# Side-chain swaps in an antibody Fv against a UPAR/Ly6 domain-containing protein

The target is a UPAR/Ly6 domain-containing protein from Muroidea.

Target sequence: MGLGNLPTLLQLSLCRVHALTCFKCARLNSERICEKEESCCKANPGEKCASLLVLEGGKVKFGVQRCANICFNGIVKNGNKTMKMNCCNDKSYCNSL

Starting Fv, numbered sequentially along each chain: VH: QVQLVQSGAEVKKPGSSVKVSCKASGGTDKEYLVSWVRQAPGQGLEYLGWIFPILDFEKYNEKFKGRVTITADKSTSTAYMELSSLRSEDTAVYYCARYGFLATPKEVGSYWGQGTMVTVSS VL: DVVMTQSPLSLPVTLGQPASISCRSSQSLVDSDGFAYLYWFQQRPGQSPRRLIYKVSNRDSGVPDRFSGSGSGTDFTLKISRVEAEDVGVYYCMQWSHEPMTFGQGTKLEIK

Predicted starting complex, target first:
Amino acid sequence: MGLGNLPTLLQLSLCRVHALTCFKCARLNSERICEKEESCCKANPGEKCASLLVLEGGKVKFGVQRCANICFNGIVKNGNKTMKMNCCNDKSYCNSL
Amino acid sequence: QVQLVQSGAEVKKPGSSVKVSCKASGGTDKEYLVSWVRQAPGQGLEYLGWIFPILDFEKYNEKFKGRVTITADKSTSTAYMELSSLRSEDTAVYYCARYGFLATPKEVGSYWGQGTMVTVSS
Amino acid sequence: DVVMTQSPLSLPVTLGQPASISCRSSQSLVDSDGFAYLYWFQQRPGQSPRRLIYKVSNRDSGVPDRFSGSGSGTDFTLKISRVEAEDVGVYYCMQWSHEPMTFGQGTKLEIK
């Protein structure tokens, strides 16, 4: 559960459960805490929940969570940089990190 | 409506480098991936690489590894492609294309720049 | 790399008649979630490419209903139900189910 101390009533009401709802975070820090734009998003048909991690030199730098139209499970490497992308649609909020 | 505007045509000598810019404006999708594709005269499309600016992560077609560098400046919404050690066969129109990561059909566009002609000749 | 093979490479069509373009991939484009990341692009003479179809069968905004995409696995088709003069150009399929992105060779559609 990556929520802060006590979520506001507004945050809870904005994250209503639908057919597929995902975590949305524009920037997760190296400690997996959302620093920017913490929310949720409603996935449209054909979309999945996604989580992305960026590593450099084997160390996690930051992450992103969102609903995604282009999404695949895998690892992409470029030198000492690595992007790990994980996608799911088996249940709401499956894109935890 | 996203618009991609590329830098102007360039004439280069073999062995030199070229840097093409691609500035995005408009649209509501802030989380995009920019790819670079080229087209030699009378030929098809050939992929160079891509960058995901919010991740500061890029990946290159291995055919061009070592000669291509792709970067982005998030503050100006501009992506760059630099190709070094130019050869005559690098003469082509270079396109940037943007792929939306957003989940709505209105913003799942593929937008292309107008193209930048790079001519490599002695 | 996934090889994308288009046929025909040249497609003369009488105005108002249907046209069909085939695209075959060297390996399956369907991932474990059942989706294929197969795209169709149109390049009119002297213009940048324009995406027509994303994820096999979905038309982009502003693309006429006469364009449709279909297929699965390794075999995909772009159809134009009634060719118009503005449809002249080169059509490319592209896949991004696998890195790197790869394009077909293109199909040149001409009015004849």
């Amino acid at each position: 559960m990556g929520l802060g101390n006590l979520p506001t009533l507004l945050q809870l009401s904005l994250c209503r459960v639908h057919a597929l709802t995902c975590f949305k975070c524009a920037r997760l820090n190296s400690e997996r805490i959302c620093e920017k734009e913490e929310s949720c998003c409603k996935a449209n048909p054909g979309e999945k929940c996604a989580s992305l991690l960026v590593l450099e030199g084997g160390k996690v730098k930051f992450g992103v969570q969102r609903c995604a139209n282009i999404c695949f499970n895998g690892i992409v490497k470029n030198g000492n940089k690595t992007m790990k992308m994980n996608c799911c649609n088996d249940k709401s909020y499956c894109n935890s990190l | 409506q996203v618009q991609l505007v590329q830098s102007g045509a360039e004439v280069k000598k073999p062995g030199s480098s070229v840097k093409v810019s691609c500035k995005a404006s408009g649209g509501t999708d802030k989380e995009y991936l920019v790819s670079w594709v080229r087209q030699a005269p009378g030929q098809g499309l050939e992929y160079l690489g891509w960058i995901f600016p919010i991740l500061d992560f890029e990946k290159y077609n291995e055919k061009f590894k070592g000669r291509v560098t792709i970067t982005a400046d998030k503050s100006t919404s501009t992506a760059y492609m630099e190709l070094s050690s130019l050869r005559s066969e690098d003469t082509a129109v270079y396109y940037c294309a943007r792929y939306g990561f957003l989940a709505t059909p209105k913003e799942v566009g593929s937008y292309w720049g107008q193209g930048t002609m790079v001519t490599v000749s002695s | 790399d996934v090889v994308m093979t288009q046929s025909p490479l040249s497609l003369p069509v009488t105005l108002g008649q249907p046209a069909s373009i085939s695209c075959r991939s060297s390996q399956s484009l369907v991932d474990s979630d059942g989706f294929a990341y197969l795209y169709w692009f149109q390049q009119r003479p002297g213009q940048s490419p324009r995406r027509l179809i994303y994820k096999v069968s979905n038309r982009d905004s502003g693309v006429p209903d006469r364009f449709s995409g279909s297929g699965s696995g390794t075999d995909f088709t772009l159809k134009i139900s009634r060719v118009e003069a503005e449809d002249v150009g080169v059509y490319y399929c592209m896949q991004w189910s696998h890195e790197p992105m790869t394009f077909g060779q293109g199909t040149k559609l001409e009015i004849k």

Every structure and every effect on binding here is a computational prediction, not a measurement.

## Trial 1: heavy-chain L55F

All told, the heavy-chain L55F variant is predicted to bind more weakly than the starting design. In CDR-H2, Leu55 rests on a hydrophobic patch of target Val54, Phe62, Val64 and Met83. Phenylalanine is also hydrophobic, but the variant cannot be placed reliably on the target, so the contacts leave the loss unexplained.

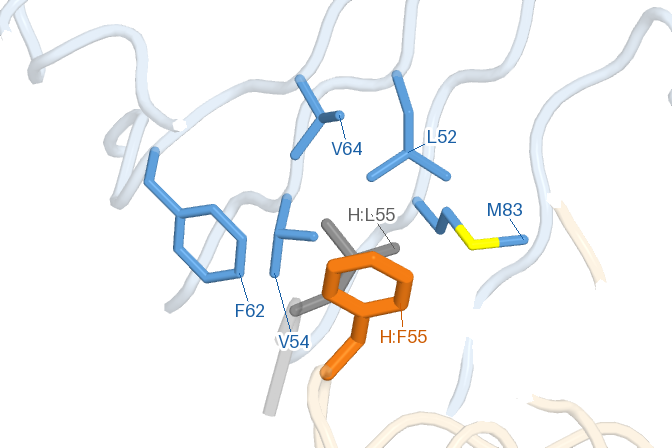
Heavy-chain L55F near target Leu52, Val54, Phe62, Val64 and Met83, with the old side chain gray, the new one orange and target residues blue. Each close-up shows one of several predicted models, with close polar atoms joined by dashes; the discussion ignores those that don't recur across predictions.

## Trial 2: heavy-chain E31Y

The heavy-chain E31Y variant is expected to bind worse. Glu31 in CDR-H1 forms a salt bridge with target Arg66, which a neutral tyrosine cannot do. The starting design may depend on that pairing, though the variant's own contacts are uncertain.

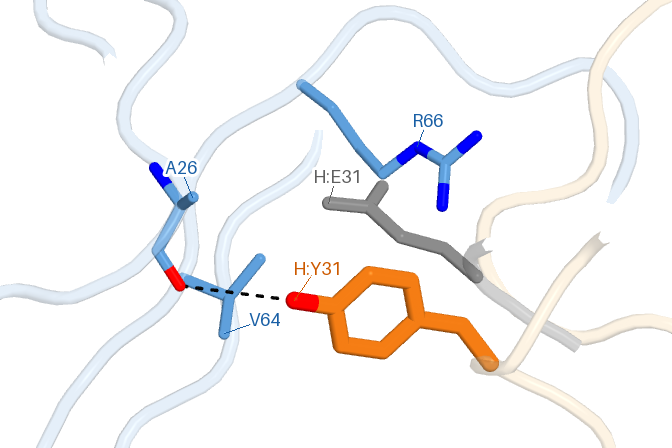
Heavy-chain E31Y with target Ala26, Val64 and Arg66.

## Trial 3: light-chain F35Q, Y54E and K55N

For light-chain F35Q, Y54E and K55N together, the prediction is impaired binding. Beforehand, Phe35 in CDR-L1 lies against target Gly46 and Lys48, framework Tyr54 grazes target Asn69, and Lys55 in CDR-L2 hydrogen-bonds to the backbone of target Gly46. No dependable complex emerges afterward, and no single swap can be blamed.

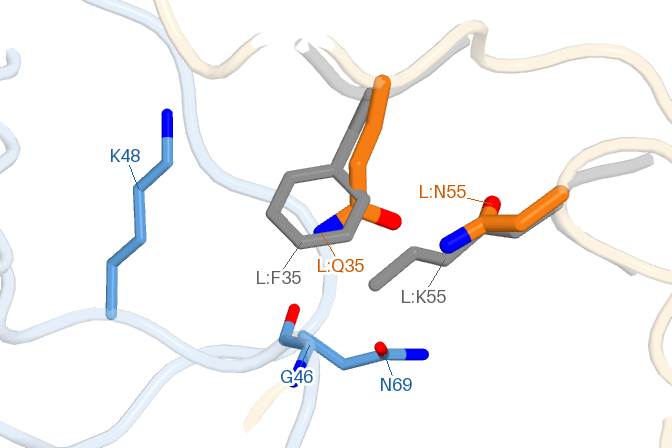
Light-chain K55N and F35Q, overlaid on the earlier pose, with target Gly46, Lys48 and Asn69.

## Trial 4: heavy-chain A103W

In terms of predicted binding, heavy-chain A103W is a step backward. Ala103 in CDR-H3 sits against target Glu47 and Cys67. The variant's placement is unclear, but a site that holds a methyl group may lack room for an indole ring.

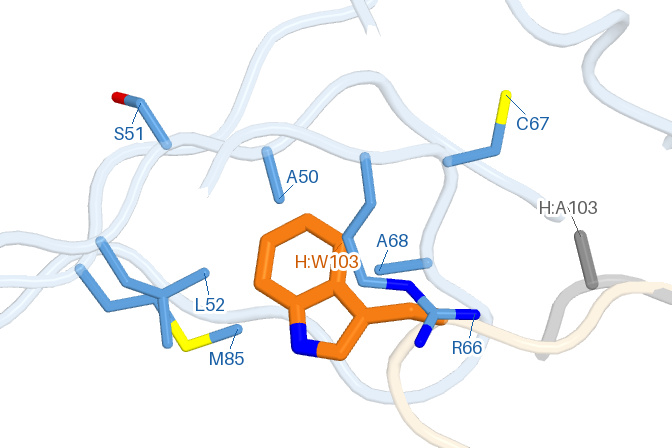
Heavy-chain A103W, overlaid on the earlier pose, with target Ala50, Leu52, Arg66, Cys67 and Met85.

## Trial 5: heavy-chain E58D, K59Q and F101K

With heavy-chain E58D, K59Q and F101K, the modelled grip on the target loosens. In CDR-H2, Glu58 bonds to target Asn78 and Lys81, and Lys59 to the backbone of target Lys77. Phe101 in CDR-H3 nestles among target Leu52, Arg66, Ile70 and Met85. Lysine plausibly suits that greasy, arginine-flanked site poorly, but the swaps come together and yield no trustworthy pose.

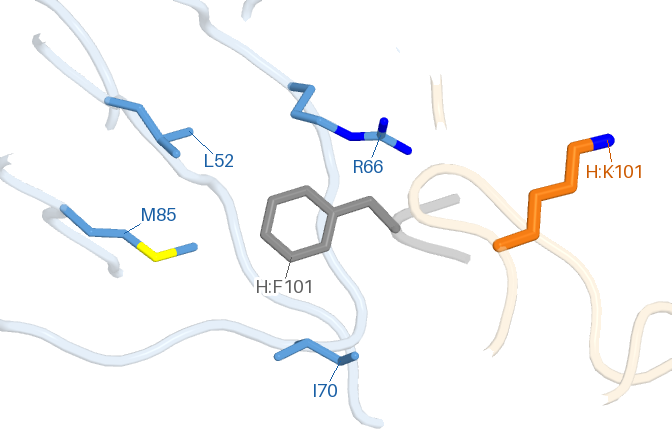
Heavy-chain F101K, overlaid on the earlier pose, with target Leu52, Arg66, Ile70 and Met85.

## Trial 6: heavy-chain L102A

All told, the heavy-chain L102A variant is predicted to bind far more weakly. Leu102 only brushes target Arg66, yet trimming it leaves no clear binding mode. That contact cannot explain so large a loss; perhaps the leucine helps shape CDR-H3.

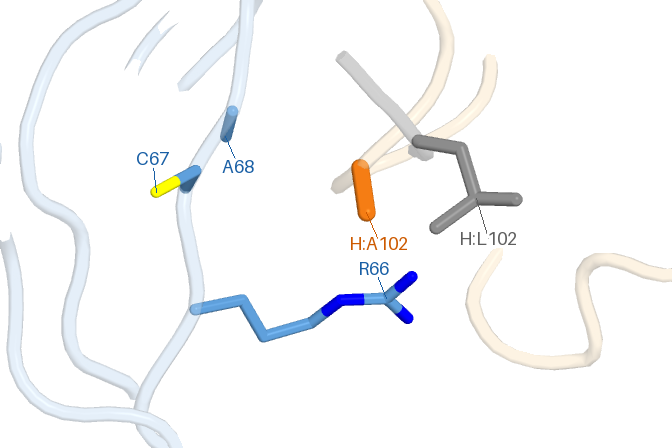
Heavy-chain L102A with target Arg66, Cys67 and Ala68.

## Trial 7: heavy-chain L55V, F57L and T104Q

The variant with heavy-chain L55V, F57L and T104Q is expected to bind far worse. Leu55 covers its hydrophobic patch, Phe57 spans target Val76, Lys77, Lys81, Thr82 and Met83, and Thr104 in CDR-H3 skims target Asn44 and Glu47. Shrinking both CDR-H2 side chains probably costs packing, although the new contacts are unresolved and T104Q may contribute.

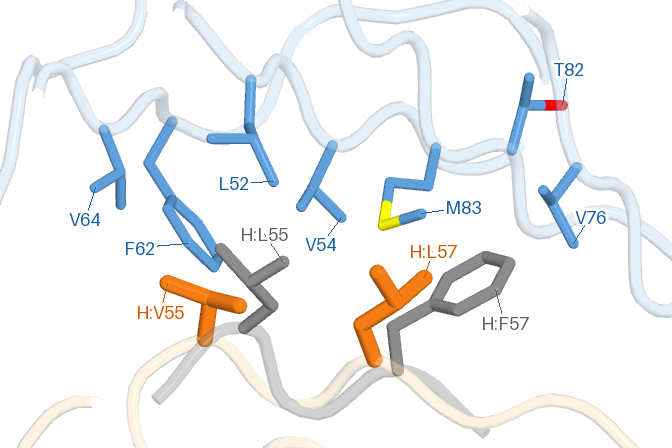
Heavy-chain F57L and L55V, overlaid on the earlier pose, with target Val54, Phe62, Val76 and Met83.

## Trial 8: light-chain Y37W

In predicted binding, light-chain Y37W is a large step backward from the starting design, still the best design so far. Tyr37 in CDR-L1 hydrogen-bonds to the backbone of target Cys71. The variant finds no convincing position, possibly because tryptophan is too bulky here.

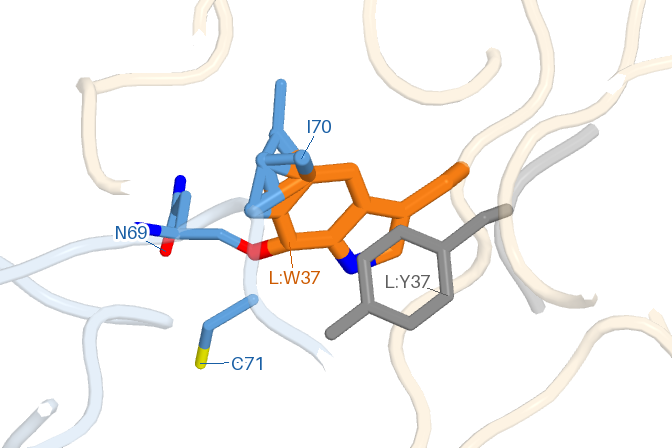
Light-chain Y37W with target Asn69, Ile70 and Cys71.

## Trial 9: light-chain F35D

The computed grip of the light-chain F35D variant tightens. Asp35 gives up the ring's contact with target Gly46 but stays against target Lys48 and adds a salt bridge to it, a likely source of the gain. Elsewhere, heavy-chain Phe101 reaches target Phe72, and heavy-chain Leu102 reaches target Leu52. F35D is carried forward.

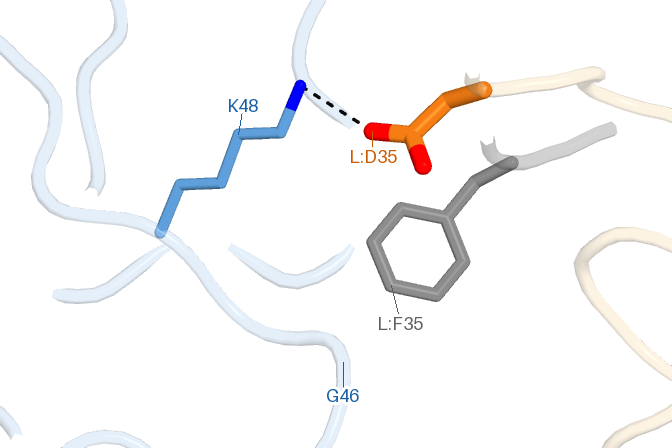
Light-chain F35D with target Gly46 and Lys48.

## Trial 10: heavy-chain L55F on the F35D design

All told, adding heavy-chain L55F is predicted to make binding far stronger. Leu55 here touches target Val54, Phe62 and Met83, whereas Phe55 meets target Leu52, Phe62 and Val64. Heavy-chain Leu102 and Ala103 gain backbone-to-backbone hydrogen bonds with target Ile70, and Ala103 also with target Asn69. Meanwhile, heavy-chain Phe101 leaves target Ile70, and light-chain Lys55 releases target Gly46.

The same swap loses in trial 1, and only light-chain Asp35 distinguishes the backgrounds. Its salt bridge may steady a pose in which the ring fits. L55F is kept.

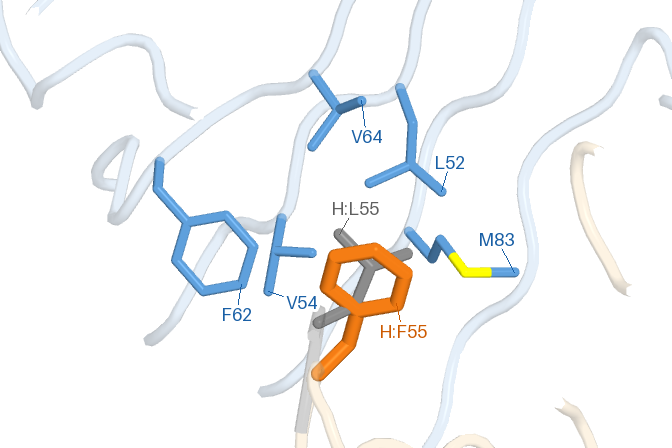
Heavy-chain L55F with target Leu52, Val54, Phe62, Val64 and Met83.

## Trial 11: heavy-chain E31Y and F52I, light-chain D33V

The variant with heavy-chain E31Y and F52I plus light-chain D33V is expected to bind better. Tyr31 replaces the salt bridge to target Arg66 with packing, and Ile52 in CDR-H2 keeps the contact with target Met83. Val33 in CDR-L1 loses a salt bridge to target Lys48 but still lies against it, and adds target Cys87, Cys88 and Asn89.

That broader packing may help, but no swap earns the credit alone, and E31Y by itself loses in trial 2. All three are carried forward.

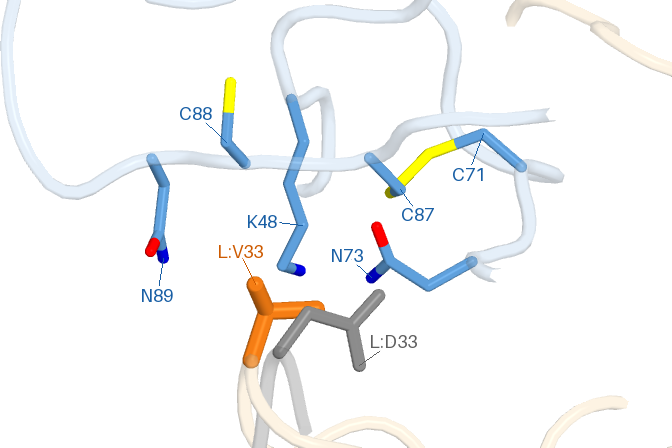
Light-chain D33V with target Lys48, Cys87, Cys88 and Asn89.

## Trial 12: light-chain Y54F

For light-chain Y54F, the prediction is essentially unaltered binding. Either ring only grazes target Asn69 and Ile70, so the hydroxyl seems to matter little. Tyr54 stays.

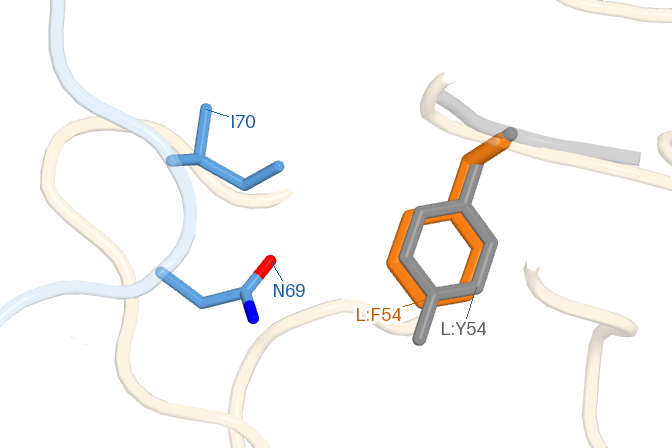
Light-chain Y54F with target Asn69 and Ile70.

## Trial 13: heavy-chain E58P and E107D, light-chain V33N

In modelled binding, heavy-chain E58P and E107D with light-chain V33N fall far behind the best design so far. Pro58 keeps a backbone hydrogen bond to target Asn78 but loses glutamate's side-chain bonds to target Asn78 and Lys81. The shorter Asp107 in CDR-H3 drops a salt bridge with target Arg66. Asn33 trades packing on target Cys87, Cys88 and Asn89 for a hydrogen bond to the Cys87 backbone. Any of these losses could matter, and a new salt bridge from heavy-chain Asp56 to target Lys81 apparently does not compensate.

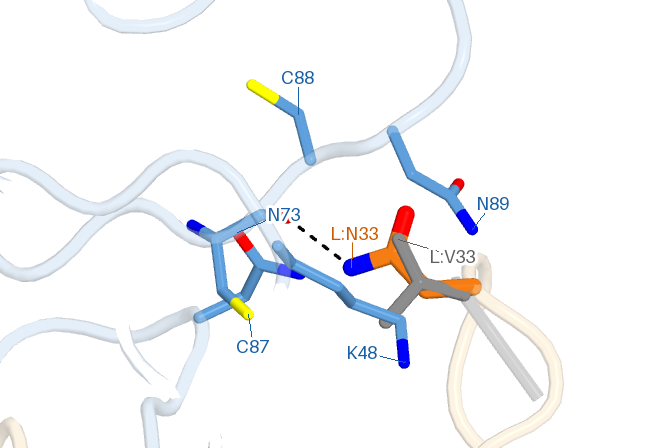
Light-chain V33N with target Lys48, Asn73, Cys87, Cys88 and Asn89.

## Trial 14: heavy-chain F57D

The predicted grip of the heavy-chain F57D variant loosens sharply. Phe57 lies across target Val76, Lys77, Lys81, Thr82 and Met83, and with aspartate no reliable pose remains. Despite the nearby lysines, this site seems to need nonpolar surface more than negative charge.

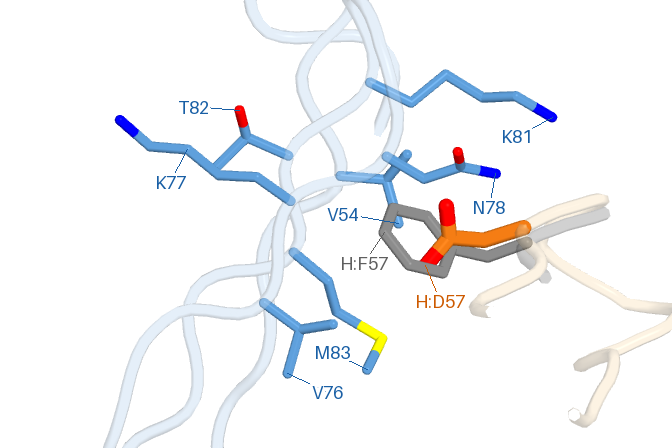
Heavy-chain F57D, overlaid on the earlier pose, with target Val76, Lys77, Lys81, Thr82 and Met83.

## Trial 15: light-chain Y37V

All told, the light-chain Y37V variant is predicted to bind about the same. Valine retains contact with target Phe72 while losing target Ile70 and the hydrogen bond to target Cys71. That bond looks dispensable here, which fits bulk being tryptophan's problem in trial 8. Tyr37 stays.

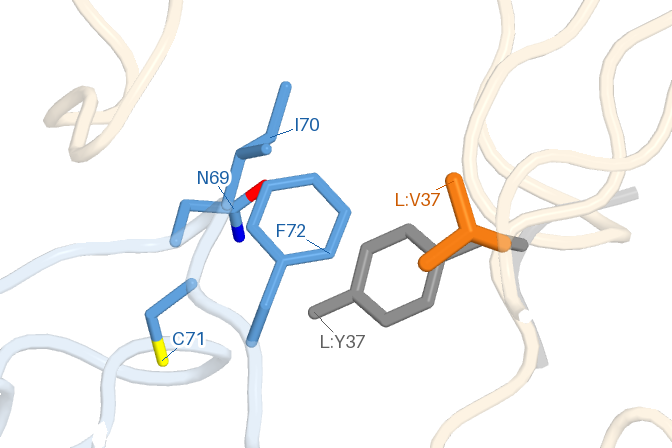
Light-chain Y37V with target Asn69, Ile70, Cys71 and Phe72.

## The final design

The best design overall comes from trial 11 and is predicted to bind far better than the start. It carries heavy-chain E31Y, F52I and L55F and light-chain D33V and F35D.

Final Fv: VH: QVQLVQSGAEVKKPGSSVKVSCKASGGTDKYYLVSWVRQAPGQGLEYLGWIIPIFDFEKYNEKFKGRVTITADKSTSTAYMELSSLRSEDTAVYYCARYGFLATPKEVGSYWGQGTMVTVSS VL: DVVMTQSPLSLPVTLGQPASISCRSSQSLVDSVGDAYLYWFQQRPGQSPRRLIYKVSNRDSGVPDRFSGSGSGTDFTLKISRVEAEDVGVYYCMQWSHEPMTFGQGTKLEIK

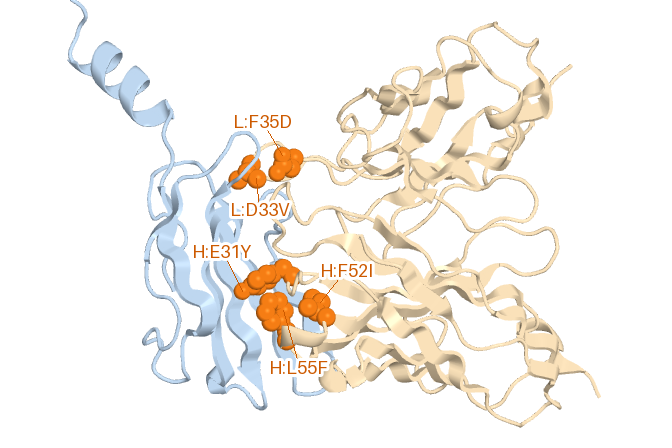
The final complex, with the target pale blue, the binder pale orange and side chains that differ from the start as orange spheres.

## What this target wants from a binder

The predictions favor large hydrophobic side chains on the heavy chain: Phe57 over target Val76 and Met83, Phe101 and Leu102 around target Leu52, and Phe55 by target Phe62, provided light-chain Asp35 is present. They favor that aspartate opposite target Lys48. Grouped swaps lend more tentative support to a nonpolar light-chain Val33 beside target Cys87, and to heavy-chain Glu58 and Glu107 reaching target Lys81 and Arg66.

The predictions disfavor aspartate at heavy-chain 57, alanine at heavy-chain 102, and tryptophan at heavy-chain 103 or light-chain 37, while tolerating light-chain Y54F and Y37V. They also favor retesting a plausible swap once the rest of the interface has changed.